Mutations in a nanobody directed at sugar fermentation stimulation protein B

Target, sugar fermentation stimulation protein B: MESKLIDWHPADIIAGLRKKGTSMAAESRRNGLSSSTLANALTRPWPKGEVIIAKVLETDPWVIWPSRYHDPKTHAFIDRTRLMRSARRANSDTK

Starting nanobody, numbered sequentially: QVQLVESGGGMVQPGGSLRLSCAASGFTNKGSSSSWVRRAPGKGPEWVSVIIGNGSNISYADSVEGRFTISRDNAKNTLYLQMNSLKPEDTALYYCARPELGPFGPIRLYWGQGTQVTVSS

This is the structural model for those sequences.
Amino acid sequence: MESKLIDWHPADIIAGLRKKGTSMAAESRRNGLSSSTLANALTRPWPKGEVIIAKVLETDPWVIWPSRYHDPKTHAFIDRTRLMRSARRANSDTK
Amino acid sequence: QVQLVESGGGMVQPGGSLRLSCAASGFTNKGSSSSWVRRAPGKGPEWVSVIIGNGSNISYADSVEGRFTISRDNAKNTLYLQMNSLKPEDTALYYCARPELGPFGPIRLYWGQGTQVTVSS
Repeated sequence: MESKLIDWHPADIIAGLRKKGTSMAAESRRNGLSSSTLANALTRPWPKGEVIIAKVLETDPWVIWPSRYHDPKTHAFIDRTRLMRSARRANSDTK
Repeated sequence: QVQLVESGGGMVQPGGSLRLSCAASGFTNKGSSSSWVRRAPGKGPEWVSVIIGNGSNISYADSVEGRFTISRDNAKNTLYLQMNSLKPEDTALYYCARPELGPFGPIRLYWGQGTQVTVSS
């Protein structure tokens, strides 16, 4: 089996939440966000929102969005969740 | 504690085959992402293949596509790499790599110690 890394379709993510007895809006509120905020993870990279959704779906964020966690040319794994914590370290890595 | 142990390396002639294995233990998600990564002499790491979930999502580096096959047995928590039509350029130390999301949010990318593959006549 040969394929490019393919993210889950947003409809499948939403349906997955429904099968868990919840919704995007409900999970957004449960995490202290406005009802519409968590849905931003469906349209653009946002590691915090991705972790929230993945935990509800009982999987890892790089299973749902492999394209966000692997370089498209080299396929090297990219640790995007480290960006969630870099502000605590007073990150000065460049530019 | 998580652990990754590679095996199956060795010396083969060009055109030969090898099958690598990577036994994983201690990981919280058996169906997560897993990769084979190689480091050839004088080169940095090259991701040769990635398998996501239960095998529904697979990718290969162009240099190995059509010759290498990644697979996994989630029940045994074991990752495989079948390497066919081996070339001298495939000589490298081969690692399996697997990310894990910790309870506090940081990803840790775990690596084994590697298994040496040497292709020469």

All structures and outcomes described here were predicted by computation, and none was tested in an experiment.

1. Asn57Asp and Ser59Ile were made together in the binder's CDR2. Both original residues lay against target Leu5; Asn57 hydrogen-bonded to the backbone of target Ile6, and Ser59 to target His75. With the pair in place, the binder was predicted to fall far short of the starting sequence, which remained the working design. No reliable pose emerged. Aspartate lacks asparagine's donor group and isoleucine has no hydroxyl, so either could have broken a hydrogen bond.

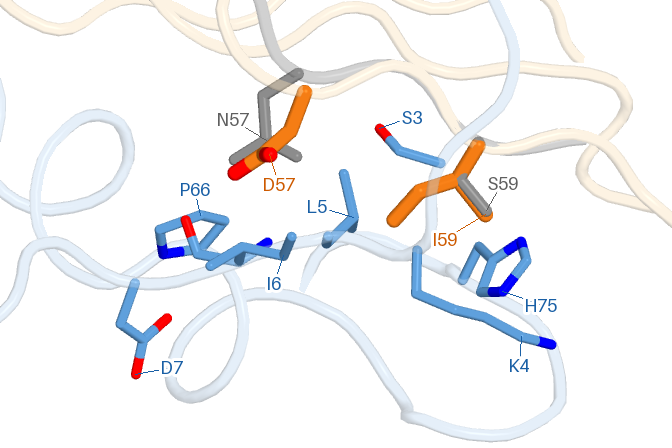
Asn57Asp and Ser59Ile overlaid on the earlier pose near target Leu5, Ile6 and His75, with old side chains gray, new ones orange and target residues blue. The close-ups each come from a single predicted structure, whose polar contacts are dashed; only those that persist from model to model count as bonds in the text.

2. Ile52Phe in CDR2 was paired with Leu109Tyr in CDR3. Ile52 touched target Leu5, Val63 and Pro66, while Leu109 met target Phe77. As long as both were included, the binder was expected to underperform the working design badly. It could not be placed with confidence. The aromatic rings may have been too bulky, though their effects were not separated.

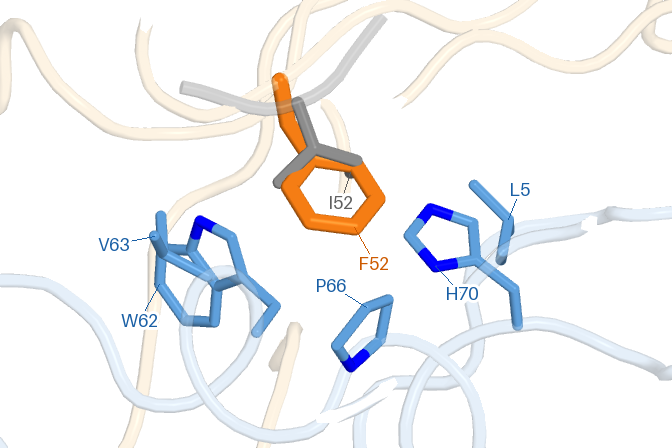
Ile52Phe overlaid on the earlier pose near target Leu5, Val63 and Pro66.

3. Glu100Phe replaced a CDR3 residue that only grazed target Trp62. The mutation left predicted binding essentially unchanged and was not kept. Phenylalanine also just brushed Trp62, suggesting that its ring was poorly placed to add hydrophobic contact.

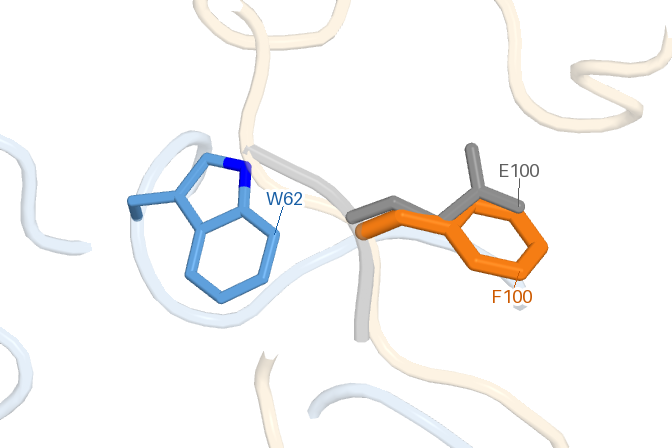
Glu100Phe beside target Trp62.

4. Ser32Trp enlarged a CDR1 residue in light contact with target Asp60, Trp62 and Val63. In the model, it seemed to hurt binding severely, and it was dropped. No dependable pose was found, probably because an indole needed more room than the serine's site offered.

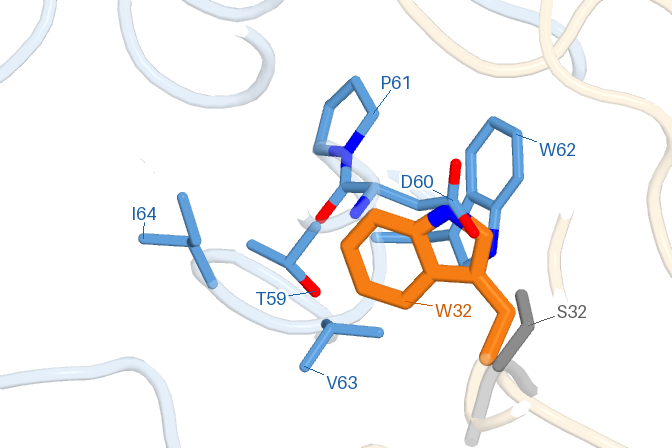
Ser32Trp overlaid on the earlier pose near target Asp60, Trp62 and Val63.

5. Pro99Trp altered a CDR3 residue resting on target Trp62 and Phe77. If the mutation went in, the predictions made the working design much the better binder. The variant's placement was uncertain. Proline's compact ring may have both fitted this aromatic surface and held the loop in shape.

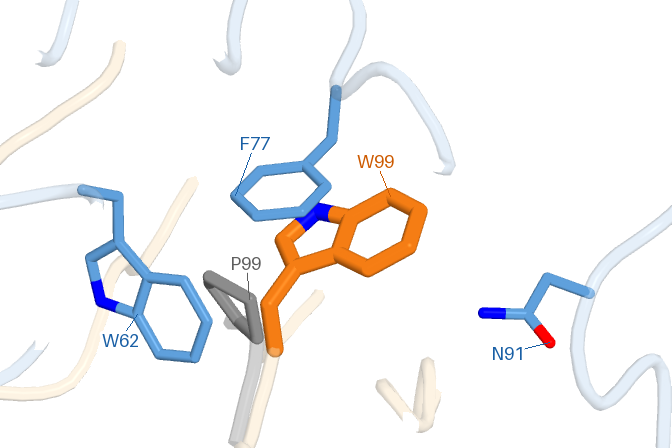
Pro99Trp with target Trp62 and Phe77.

6. Val50Thr and Ser59His both lay in CDR2, where Val50 touched target His70 and Ser59 touched target Leu5 and hydrogen-bonded to His75. With these in place, the binder was predicted to underperform the working design. Its contacts could not be assigned reliably. Threonine's polarity or histidine's bulk could have been responsible.

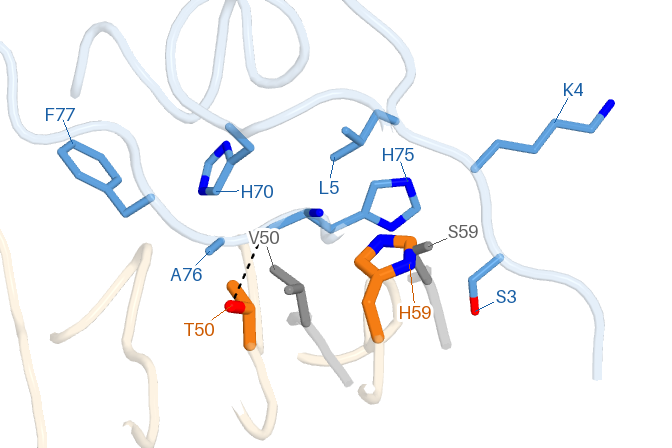
Val50Thr and Ser59His near target Leu5, His70 and His75.

7. Ser59Ile was combined with Leu101Phe in CDR3. Ser59 engaged target Leu5 and His75, and Leu101 lay against target Val51, Pro61 and Trp62. As long as it carried this pair, the binder was expected to trail the working design by a wide margin. No convincing pose resulted. Ser59Ile was shared with trial 1, which cast suspicion on the loss of the hydroxyl, but crowding by phenylalanine was also possible.

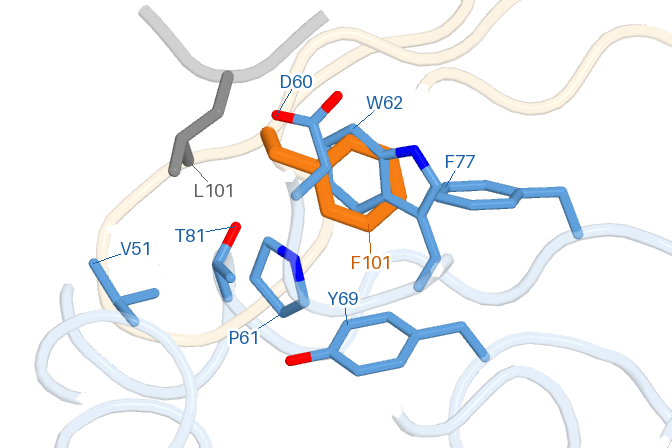
Leu101Phe overlaid on the earlier pose near target Val51, Pro61 and Trp62.

8. Ile107Val shortened a CDR3 side chain that touched target Trp62, Tyr69, Phe77 and Thr81. It left computed binding about the same and was not adopted. Valine gave up target Tyr69 but reached Asp79 and made a backbone hydrogen bond to Thr81, while binder Leu109 lost contact with target Phe77. The gains and losses plausibly cancelled.

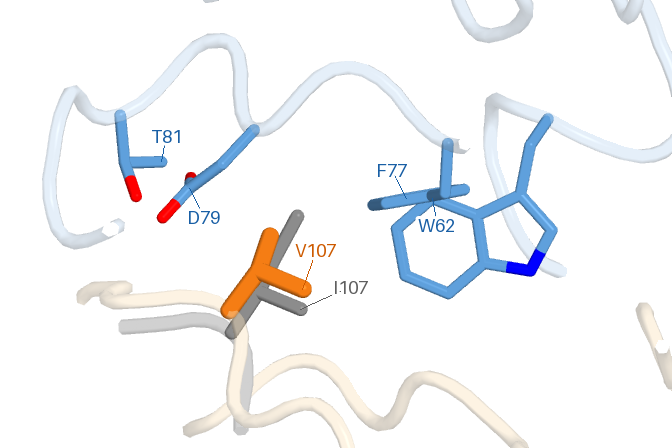
Ile107Val near target Trp62, Phe77, Asp79 and Thr81, with the old binder overlaid on the new pose.

9. Asn29His changed a CDR1 residue that had no persistent contact with the target. In the model, it seemed to help binding, and it entered the working design. His29 lay against target Glu58, Thr59 and Asp60 and hydrogen-bonded to Asp60, although binder Ile107 lost its contact with target Thr81. The imidazole probably suited this acidic loop by offering a flat packing surface together with a hydrogen-bond donor.

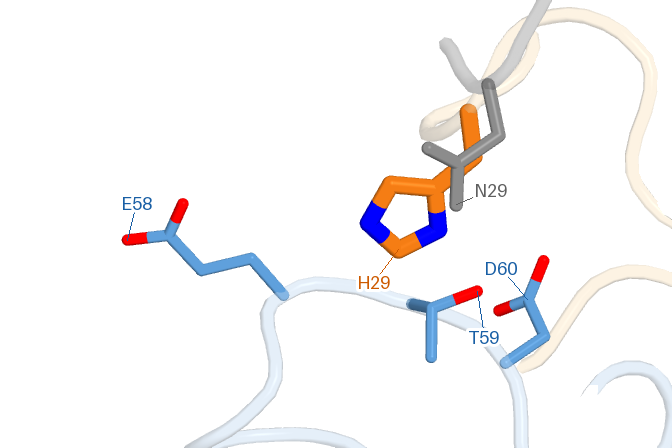
Asn29His beside target Glu58, Thr59 and Asp60.

10. Ser34Ala in CDR1 accompanied Ile52Val in CDR2. Ser34 made no lasting target contact, while Ile52 now touched target Leu5, Val63, Pro66 and His70. If both went in, the working design was predicted to be outperformed, so both were carried forward. Ala34 likewise made no lasting contact, and Val52 retained target Val63 and Pro66. Binder Val50 gained contact with target His70, and binder His29 lost its hydrogen bond to target Asp60. These shifts did not clearly explain the gain, and neither mutation could be credited alone.

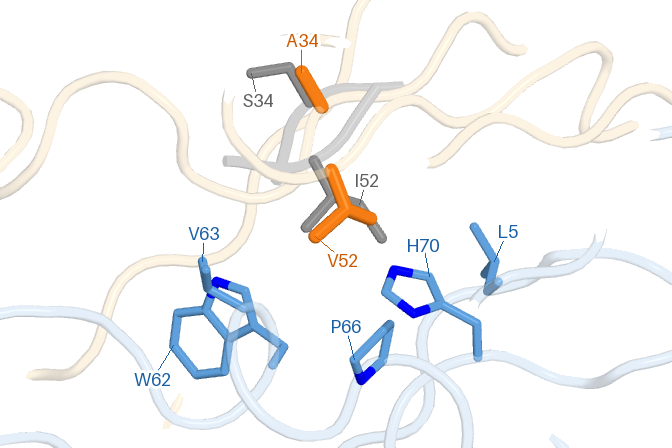
Ser34Ala and Ile52Val with target Leu5, Val63, Pro66 and His70.

11. Ser33Thr in CDR1 was tried with Val50Tyr. Ser33 sat against target Trp62 and hydrogen-bonded to His70, and Val50 touched target His70 and His75. With the two in place, the binder fell far below the working design in predicted binding. It had no trustworthy pose. Both mutations added volume near target His70, where space may have been tight.

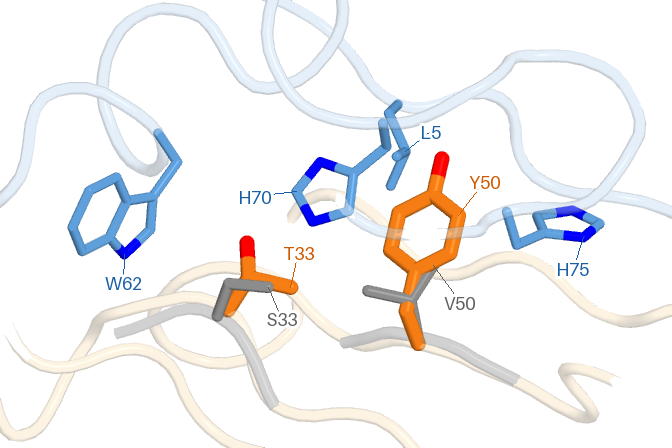
Ser33Thr and Val50Tyr overlaid on the earlier pose near target Trp62, His70 and His75.

12. Ser32Asn replaced a binder serine that by now hydrogen-bonded to target Asp60 and Trp62. As long as it was included, the binder was expected to do far worse than the working design. The complex could not be modelled confidently. Since polar asparagine and bulky tryptophan both fared poorly, the site probably depended on serine's small size and the position of its hydroxyl.

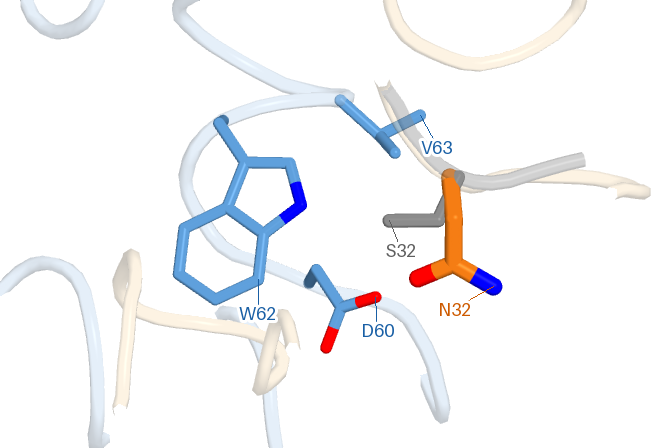
Ser32Asn overlaid on the earlier pose near target Asp60 and Trp62.

13. Asn57His changed the CDR2 residue that touched target Leu5 and Ile6 and hydrogen-bonded to the Ile6 backbone. It greatly weakened predicted binding and was discarded. No secure pose was obtained. The amide may have matched the target backbone in a way that neither an imidazole nor the carboxylate of trial 1 could reproduce.

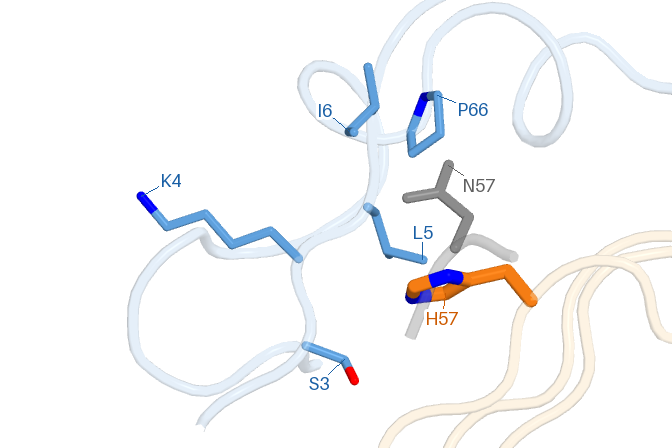
Asn57His near target Leu5 and Ile6.

14. Pro99Met replaced the binder proline lying on target Trp62 and Phe77. In the model, it seemed to hurt binding greatly, and it was set aside. Its contacts were uncertain. As with tryptophan, a hydrophobic side chain was not enough, which pointed to proline's shape or backbone constraint.

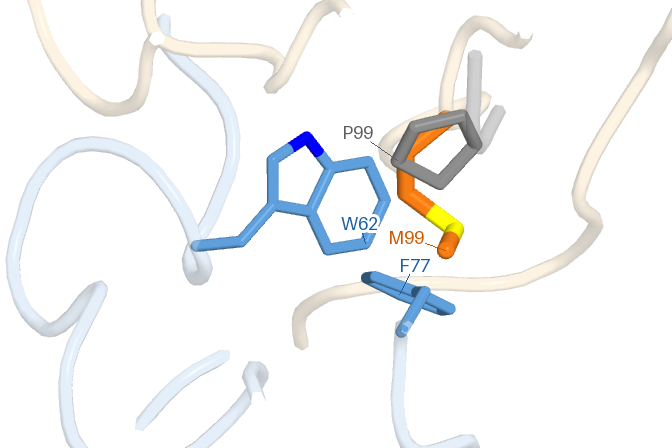
Pro99Met overlaid on the earlier pose near target Trp62 and Phe77.

15. Pro106Arg altered a CDR3 residue that had touched target Arg85 at the start but no longer made a consistent contact. If the mutation went in, the binder was predicted to surpass the working design, and it was adopted. Arg106 lay near target Arg85, a pairing of like charges that did not explain the improvement. A change in loop conformation was one possibility.

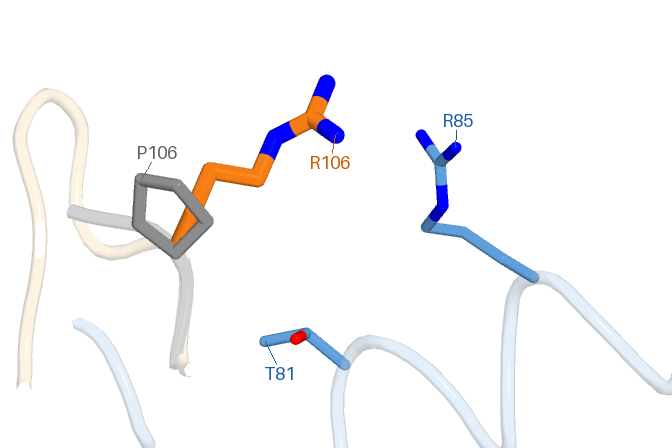
Pro106Arg with target Thr81 and Arg85.

16. Val52Met was combined with Pro99Met. Val52 then touched target Leu5 and Val63, and Pro99 still met target Trp62 and Phe77. With both in place, the binder was predicted to underperform the working design by far. No reliable pose emerged. Pro99Met alone had caused a large predicted loss, so little could be inferred about Val52Met.

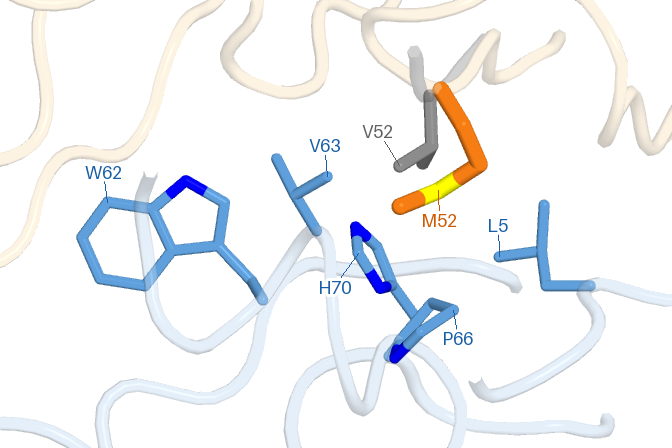
Val52Met overlaid on the earlier pose near target Leu5, Val63 and Pro66.

The best design carried Asn29His, Ser34Ala, Ile52Val and Pro106Arg, and was predicted to bind far better than the starting nanobody.

Its sequence: QVQLVESGGGMVQPGGSLRLSCAASGFTHKGSSASWVRRAPGKGPEWVSVIVGNGSNISYADSVEGRFTISRDNAKNTLYLQMNSLKPEDTALYYCARPELGPFGRIRLYWGQGTQVTVSS

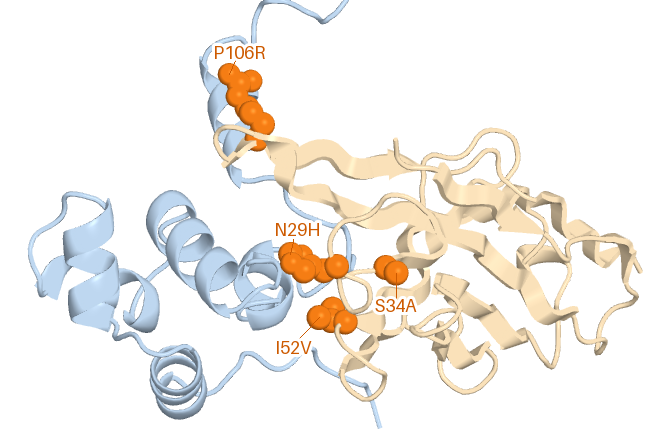
The whole final complex, with the target pale blue, the binder pale orange and side chains that differ from the start as orange spheres.

The predictions favored compact nonpolar side chains around target Trp62 and Phe77: proline at binder position 99 and isoleucine or valine at 107. Binder Leu101 also covered target Trp62, and framework Trp47 covered target His75, Ala76 and Phe77. Valine at binder positions 50 and 52 suited the surface around target His70, Leu5 and Val63, although Val52 was introduced only together with Ala34.

Around this core, the predictions favored closely fitted hydrogen-bonding groups: binder His29 and Ser32 at target Asp60, Ser33 at target His70, Asn57 at the target Ile6 backbone, and Ser59 at target His75. Binder Arg106 was preferred for unclear reasons. The predictions argued most directly against replacing binder Ser32, Asn57 or Pro99 and, from paired mutations only, against adding bulk at positions 33, 50, 52, 59, 101 and 109.